An isoleucine exposed on a helix lies in the middle of this site, among other greasy side chains bordered by lysine, arginine and asparagine. The target is a bacterial DUF7768 domain-containing protein, and the binder is a 66-residue minibinder with two helices.

Target sequence: MKIAYIAHPISGDVEGNIKKIIVIVRLINLTEENVVPFVPYLADLYALNDNDPKERARGIKNDITLFINGAIDELRLYGSTISEGMTNEINLARSLNIPIVPMTIETKLELKEMLL

Starting binder: SNLLHARRPISAEQVPDVEDFMNDMLYKAEKKAADNGSDDAADAAAFLERAFKEMLRELRERARRQ

The two are predicted to dock like this:
């Protein structure tokens, strides 16, 4: 069993991006027998106001705490671009030697440019 | 082992790399706060700084015990 942290763009269209993340989690559960989708920031997206700097900072602290202390086997990149938030998760994964797996052509191309 | 209860092992060599990541995030947060000029943004950056210092302290202790 592998634990896959699901990274996806959030800002700009929080509600729409949450719906896309739910579809991704559904597809993993239905089609990847040995993968556990891990979305530790999901509850905070509903509970916290991302436009409030203090609430956003608390969400960041919570996510990094769970990222560092979680048994994450890989960071998966979804969506049509690598956002600022995903860049932070990529950099954290690199510091922890966690494999980074782009799941879309767009993230694969952008990740390749970042690792130059 | 039970992966849901396991903590990621952290080597002493990884702690500086995590610290570099946190310093970069903090630099960006502090720059955004300075550019925005708001007290709330400055408070948020200060909150992250305290959180990262505590996390690094815990990571160093964990690395020593492993």
């Amino acid at each position: 069993m592998k634990i896959a942290y699901i990274a996806h763009p959030i800002s700009g269209d929080v509600e729409g991006n949450i719906k896309k993340i739910i579809v991704i989690v559904r597809l993993i559960n239905l089609t990847e027998e040995n993968v556990v989708p891990f979305v530790p920031y999901l509850a905070d997206l509903y509970a916290l106001n991302d436009n409030d700097p203090k609430e956003r900072a608390r969400g960041i602290k919570n996510d990094i705490t769970l990222f560092i202390n979680g048994a994450i086997d890989e960071l998966r990149l979804y969506g049509s671009t690598i956002s600022e938030g995903m860049t932070n998760e990529i950099n954290l994964a690199r510091s922890l030697n966690i494999p980074i797996v782009p799941m879309t052509i767009e993230t694969k191309l952008e990740l390749k440019e970042m690792l130059l | 082992s039970n992966l849901l209860h396991a903590r990621r092992p952290i080597s002493a060599e990884q702690v500086p790399d995590v610290e570099d990541f946190m310093n970069d995030m903090l630099y960006k947060a502090e720059k955004k706060a300075a550019d925005n000029g708001s007290d709330d943004a400055a408070d948020a950056a200060a909150f992250l700084e305290r959180a990262f210092k505590e996390m690094l302290r815990e990571l160093r202790e964990r690395a020593r015990r492993q």

Every structure and binding effect described here is computed, not measured. All mutations are in the binder, and each mutant is built from and compared with the best design so far.

What do Leu48→Pro, Met55→Phe and Arg62→Leu, all in helix 2, do to the starting design? The mutant is predicted to bind much more weakly, and cannot be placed reliably. Originally, Leu48 rests against target Ala57 and Ile60, Met55 covers target Lys61, Ile64 and Thr65, and Arg62 hydrogen-bonds to target Asn69. Proline may disrupt the helix, and leucine cannot make arginine's hydrogen bond.

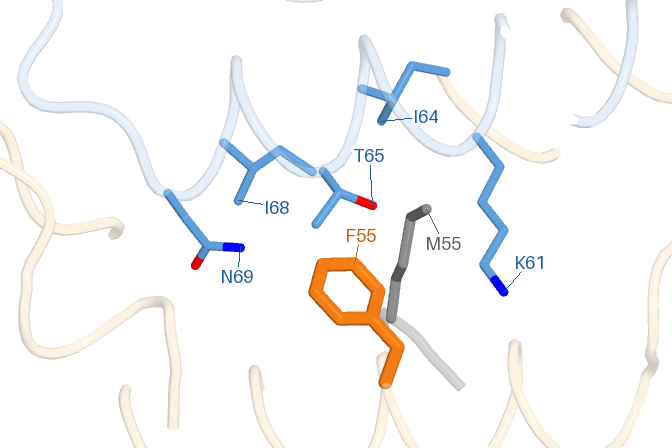
Met55→Phe near target Lys61, Ile64 and Thr65, overlaid on the earlier pose, with the old side chain gray, the new one orange and target residues blue. Only one of the repeated predictions is pictured each time, with dashes for its possible hydrogen bonds; some don't hold up in repeat predictions, and the text doesn't count them.

How does helix 2 respond to Ala44→Pro with Leu48→Phe? The predicted effect is strongly negative, with no dependable pose. Ala44 normally sits against target Pro53. Proline there removes a backbone hydrogen-bond donor, while phenylalanine may be too bulky for Leu48's place beside target Ala57 and Ile60.

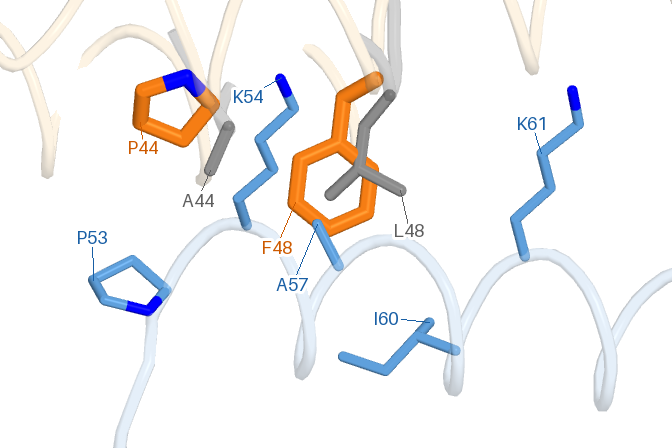
Leu48→Phe and Ala44→Pro near target Pro53, Ala57 and Ile60.

What about Arg7→Asn in the opening loop, with Asp43→Tyr and Ala44→Ile in helix 2? These are predicted to diminish binding greatly, leaving the placement uncertain. Arg7 only grazes target Asn69, but Asp43 has a salt bridge to target Lys54 that tyrosine cannot form. Branched isoleucine might also crowd target Pro53.

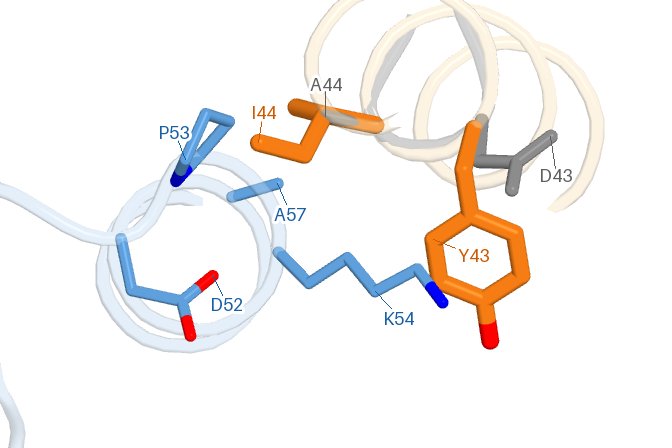
Ala44→Ile and Asp43→Tyr near target Pro53 and Lys54, overlaid on the earlier pose.

What follows from Gln14→Asn in helix 1 and Leu48→Lys? The mutant is predicted to bind far more weakly, and no trustworthy complex emerges. Gln14 hydrogen-bonds to the backbone of target Leu96, which the shorter asparagine may not reach. Lysine would bring a charge to nonpolar target Ala57 and Ile60, probably a costly mismatch.

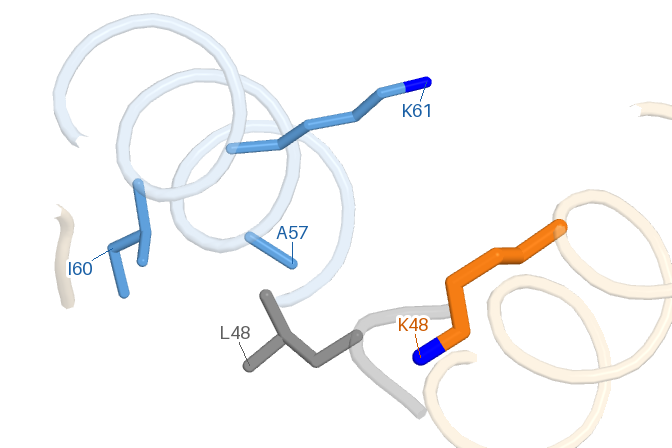
Leu48→Lys near target Ala57, Ile60 and Lys61, overlaid on the earlier pose.

How does Arg7→Asn fare alongside Phe21→Tyr in helix 1? The predicted effect is negative. Asn7 has no lasting contact, while tyrosine keeps phenylalanine's neighbours, target Ile64, Asn88, Asn91 and Leu92. Binder Lys28 gains a hydrogen bond to target Asn88, but Met25 leaves target Ile64 and Lys32 loses its salt bridge to target Glu84. The added hydroxyl may disturb the local fit, though it is not tested alone.

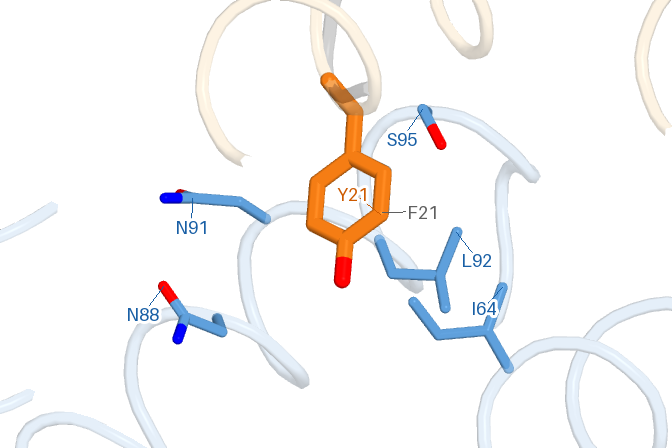
Phe21→Tyr among target Ile64, Asn88, Asn91 and Leu92.

What happens with Pro16→Ala and Asp17→Arg in helix 1? This mutant is predicted to bind more tightly and becomes the best design so far. Asp17 merely leans on target Ser95; the longer arginine keeps that contact and hydrogen-bonds to the Ser95 backbone and to target Asn97. Binder Met55 and Arg62 also pick up target Ile68. Position 16 stays clear of the target, but alanine may steady the helix, so either mutation could contribute.

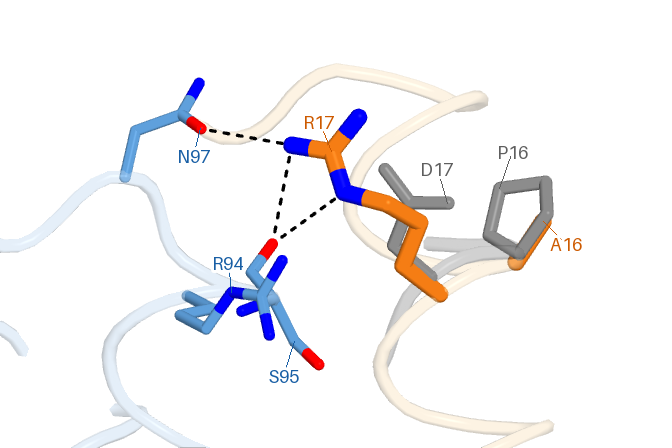
Asp17→Arg and Pro16→Ala near target Arg94, Ser95 and Asn97.

What comes of Leu4→Pro in the loop, Ala34→Val in helix 1 and Ala41→Tyr in helix 2? Together they are predicted to boost binding, and all are carried forward. Ala41 hardly reaches target Pro53, whereas tyrosine lies against it, and aromatic rings often pair well with proline. That may outweigh binder Asp43's reduced contact with target Lys54. Positions 4 and 34 make no persistent contact, although indirect effects remain possible.

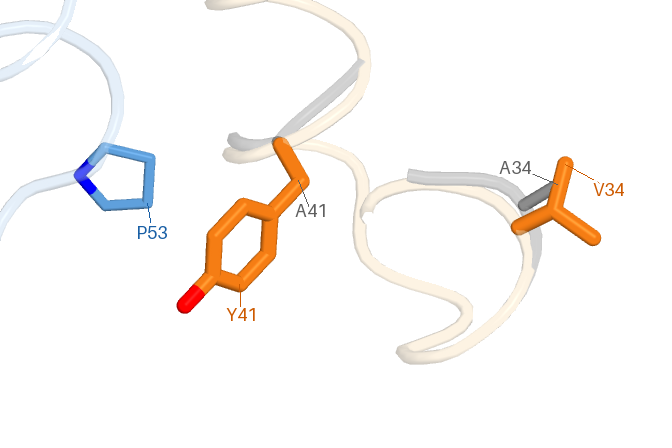
Ala41→Tyr and Ala34→Val, shown with target Pro53.

Now consider Ala44→Gly, Phe47→His and Arg62→His in helix 2: what changes? The mutant is predicted to bind much more weakly. Gly44 only brushes target Pro53 and its neighbours. Phe47 spans target Ala57, Arg58 and Lys61, but the more polar histidine meets target Lys54 instead. His62 loses arginine's hydrogen bonds to target Ile68 and Asn69, and binder Leu48 slips off target Ala57. The helix appears to loosen along its length.

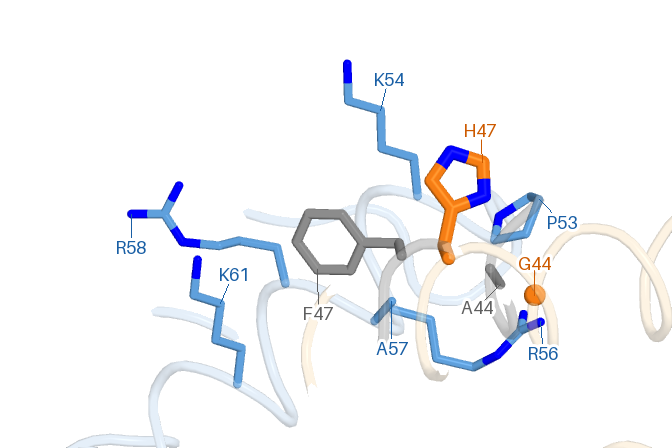
Phe47→His and Ala44→Gly near target Pro53, Lys54, Ala57, Arg58 and Lys61.

What is the effect of Gln14→Arg with Leu48→Met and Phe52→Thr in helix 2? It is predicted to be strongly negative. Arg14 touches target Leu96 and Asn97 without glutamine's hydrogen bond. Met48 keeps target Ala57 but loses Ile60, and small, polar Thr52 gives up phenylalanine's contact with target Ile64. The thinner hydrophobic packing probably matters, and binder Met22 moving onto Ile64 does not make up for it.

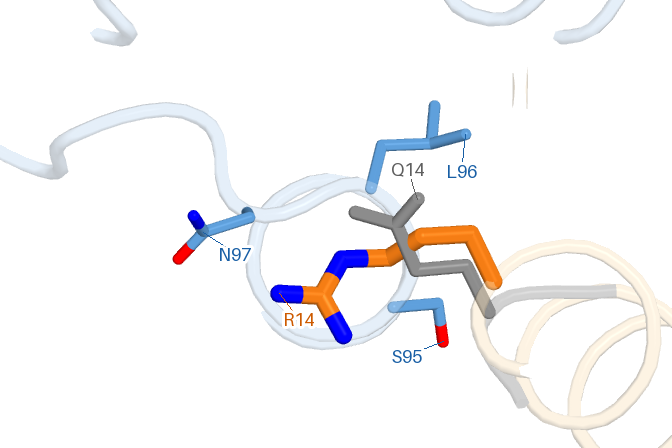
Gln14→Arg near target Ser95, Leu96 and Asn97.

How do Gln14→Phe and Met25→Thr in helix 1 combine with Ala51→Asp in helix 2? They are predicted to diminish binding sharply, and the pose is unresolved. Phenylalanine cannot supply Gln14's hydrogen bond, and threonine may fall short of target Ile64, which Met25 touches. Aspartate puts a charge where Ala51 fits against target Lys61, perhaps with little access to water.

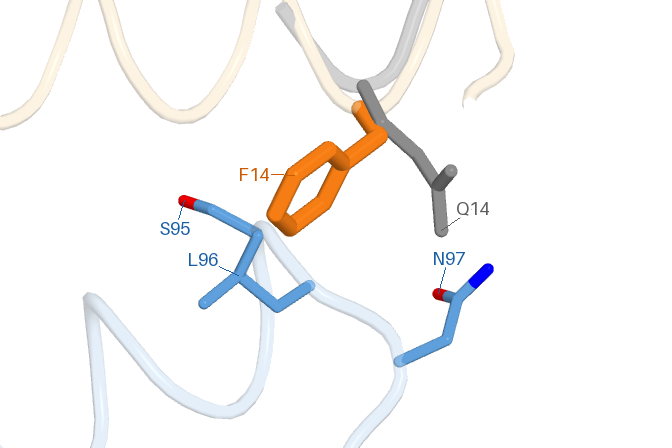
Gln14→Phe near target Ser95, Leu96 and Asn97, overlaid on the earlier pose.

Where do Gln14→Glu, Phe47→Leu and Met55→Leu lead? Predicted binding is essentially unchanged, so they are not kept. Glu14 trades the hydrogen bond to target Leu96 for one to Asn97, while binder Arg8 switches from the backbone of target Ile72 to that of Leu96. Leu47 retains phenylalanine's partners, suggesting that a ring is optional there. Leu55 keeps only target Ile68, a reduction that is tolerated or offset.

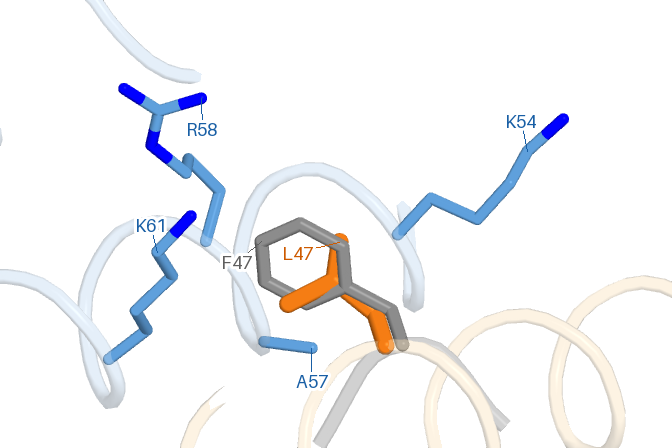
Phe47→Leu near target Ala57, Arg58 and Lys61.

And Phe21→Ile, Phe47→Tyr and Arg62→Phe? The predicted effect is about neutral, and the best design so far stands. Ile21 holds target Asn91 and Leu92 but gives up Ile64 and Asn88. Tyr47 covers the same surface as phenylalanine, and Phe62 loses arginine's hydrogen bonds. New contacts from binder His5 to target Ala71 and from binder Ile10 to target Leu96 may compensate.

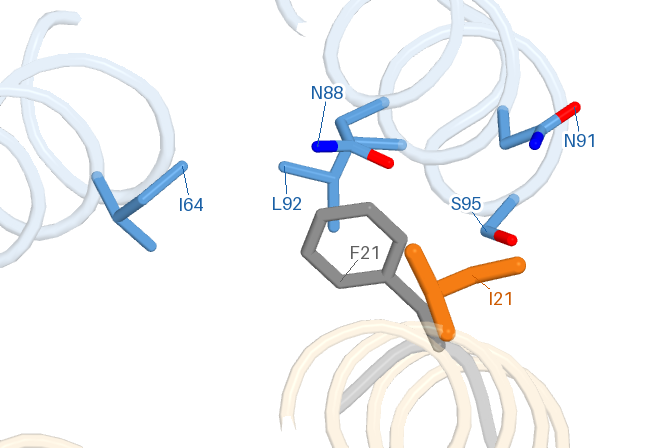
Phe21→Ile near target Ile64, Asn88, Asn91 and Leu92.

What results from Arg8→Leu in the loop, Val18→Lys in helix 1 and Met55→Tyr? The mutant is predicted to bind far more weakly, with no credible placement. Leucine cannot replace Arg8's hydrogen bond to the backbone of target Ile72. Lysine brings charge to Val18's greasy contact with target Leu96, and a rigid tyrosine may fit poorly where methionine bends along target Ile64 and Ile68.

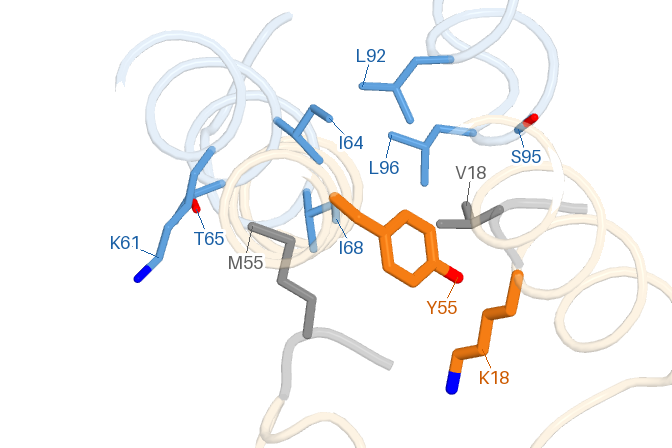
Met55→Tyr and Val18→Lys near target Ile64, Ile68 and Leu96, overlaid on the earlier pose.

How does the design take Gln14→Arg, Tyr41→Val and Leu48→Gln? The predicted effect is heavily negative, and the complex cannot be modelled with confidence. Gln14's hydrogen bond is at risk, and valine offers target Pro53 less surface than tyrosine does. Glutamine is near leucine in size, but its polar amide probably suits target Ala57 and Ile60 poorly.

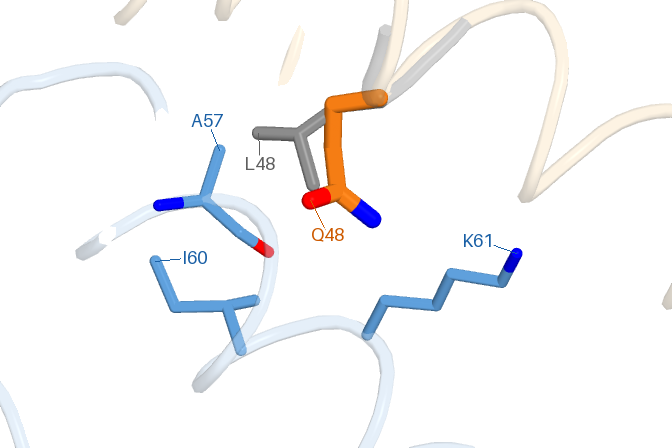
Leu48→Gln near target Ala57, Ile60 and Lys61, overlaid on the earlier pose.

What if Arg7→Asn and Gln14→Arg accompany Ala51→Gly? The mutant is predicted to bind much more weakly, and in a different pose. Arg7 by now hydrogen-bonds to target Asn69, whereas Asn7 just skims target Met1, Lys2 and Asp73. Arg14 lands on target Asn69 instead of Leu96, and Gly51 loses target Lys61. Glycine may also soften helix 2, but the rearrangement obscures individual causes.

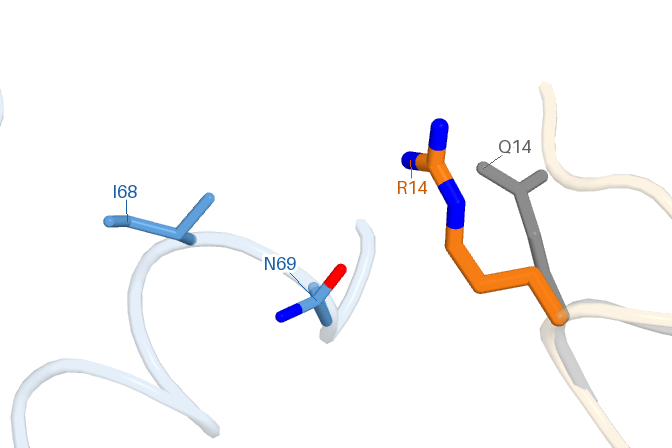
Gln14→Arg near target Ile68 and Asn69, with the old binder overlaid on the new pose.

What do Arg17→Lys, Leu48→Ile and Phe52→Pro bring? They are predicted to diminish binding severely, and no reliable pose is found. Lysine keeps Arg17's charge but is less able to bridge target Ser95 and Asn97, and isoleucine reshapes the contact with target Ala57 and Ile60. Proline is the likeliest cause, since it removes the ring lying on target Ile64 and interrupts helix 2.

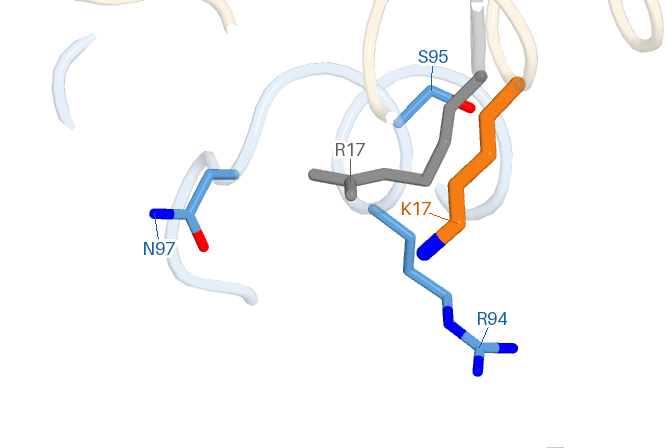
Arg17→Lys near target Arg94, Ser95 and Asn97.

What about Asn2→Arg in the loop, with Met22→Leu and Asn23→Asp in helix 1? The mutant is predicted to bind more tightly and takes over as the best design so far. Met22 only skirts target Ile64 and Ile68, while leucine settles against Ile64, plausibly filling out the hydrophobic centre. Positions 2 and 23 have no regular target contact, so the contacts cannot explain any share they have in the gain.

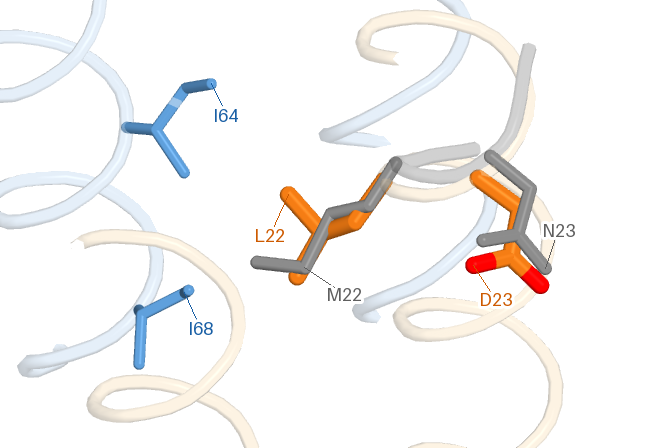
Met22→Leu and Asn23→Asp, shown with target Ile64 and Ile68.

How do Val15→Ile and Lys32→Glu in helix 1 work with Asp43→Glu? Predicted binding stays about level, and the mutations are not adopted. None of these positions has a stable target contact in the best design so far. Ile15 still has none, while Glu32 forms a salt bridge with target Arg56 and Glu43 with target Lys54. Such exposed charge pairs may gain little over their interactions with water.

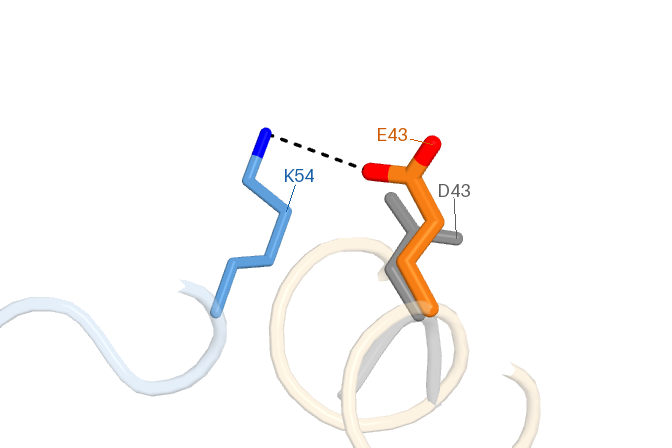
Asp43→Glu beside target Lys54.

What happens with Ala51→Asp and Phe52→Trp? The predicted effect is strongly negative. Asp51 adds a salt bridge to alanine's contact with target Lys61, and Trp52 touches Lys61 as well as target Ile64. However, binder Phe47 loses Lys61, Leu48 loses target Ile60, and Met25 shifts from target Asn88 to Ile64. The larger side chains seem to gain their contacts by displacing their neighbours.

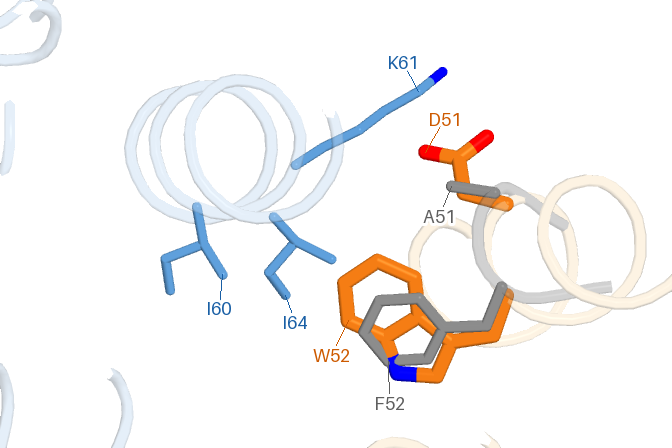
Phe52→Trp and Ala51→Asp near target Ile60, Lys61 and Ile64.

The best design overall carries Asn2→Arg, Leu4→Pro, Pro16→Ala, Asp17→Arg, Met22→Leu, Asn23→Asp, Ala34→Val and Ala41→Tyr. It is predicted to bind much more tightly than the starting design, with a confidently modelled interface.

Final binder: SRLPHARRPISAEQVARVEDFLDDMLYKAEKKAVDNGSDDYADAAAFLERAFKEMLRELRERARRQ

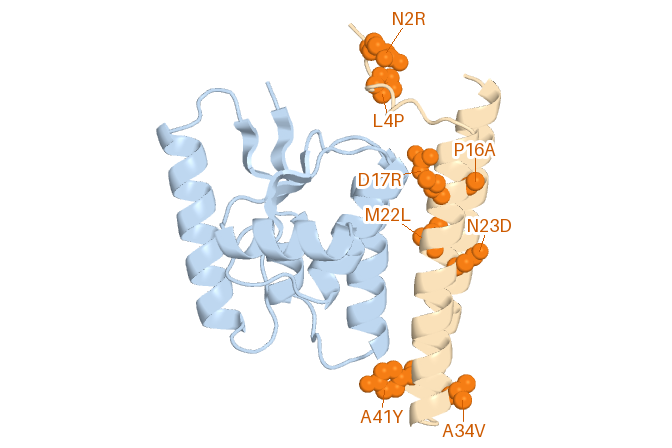
The final complex, with the target pale blue, the binder pale orange and side chains that differ from the start as orange spheres.

The predictions favor a close hydrophobic fit along target Ala57, Ile60, Ile64 and Ile68, supplied by binder Phe21, Leu22, Leu48, Phe52, Met55 and Leu59, with Val18 on target Leu96. They favor keeping Leu48 and Phe52, and small alanines at 44 and 51: every mutant altering any of these is predicted to bind far more weakly, though each carries other mutations too. Position 47 appears to accept phenylalanine, leucine or tyrosine across target Ala57, Arg58 and Lys61.

At the edges, the favored design has an aromatic ring at binder position 41 against target Pro53 and an arginine at 17 reaching target Ser95 and Asn97. Binder Arg7, Arg8, Gln14 and Arg62 add hydrogen bonds, although those of the last three can be traded away in some combinations. The predictions argue against proline or glycine in the contact stretch of helix 2, charged or polar groups on the greasy patches, and extra bulk where the fit is already snug, and they show no clear reward for more salt bridges at the rim.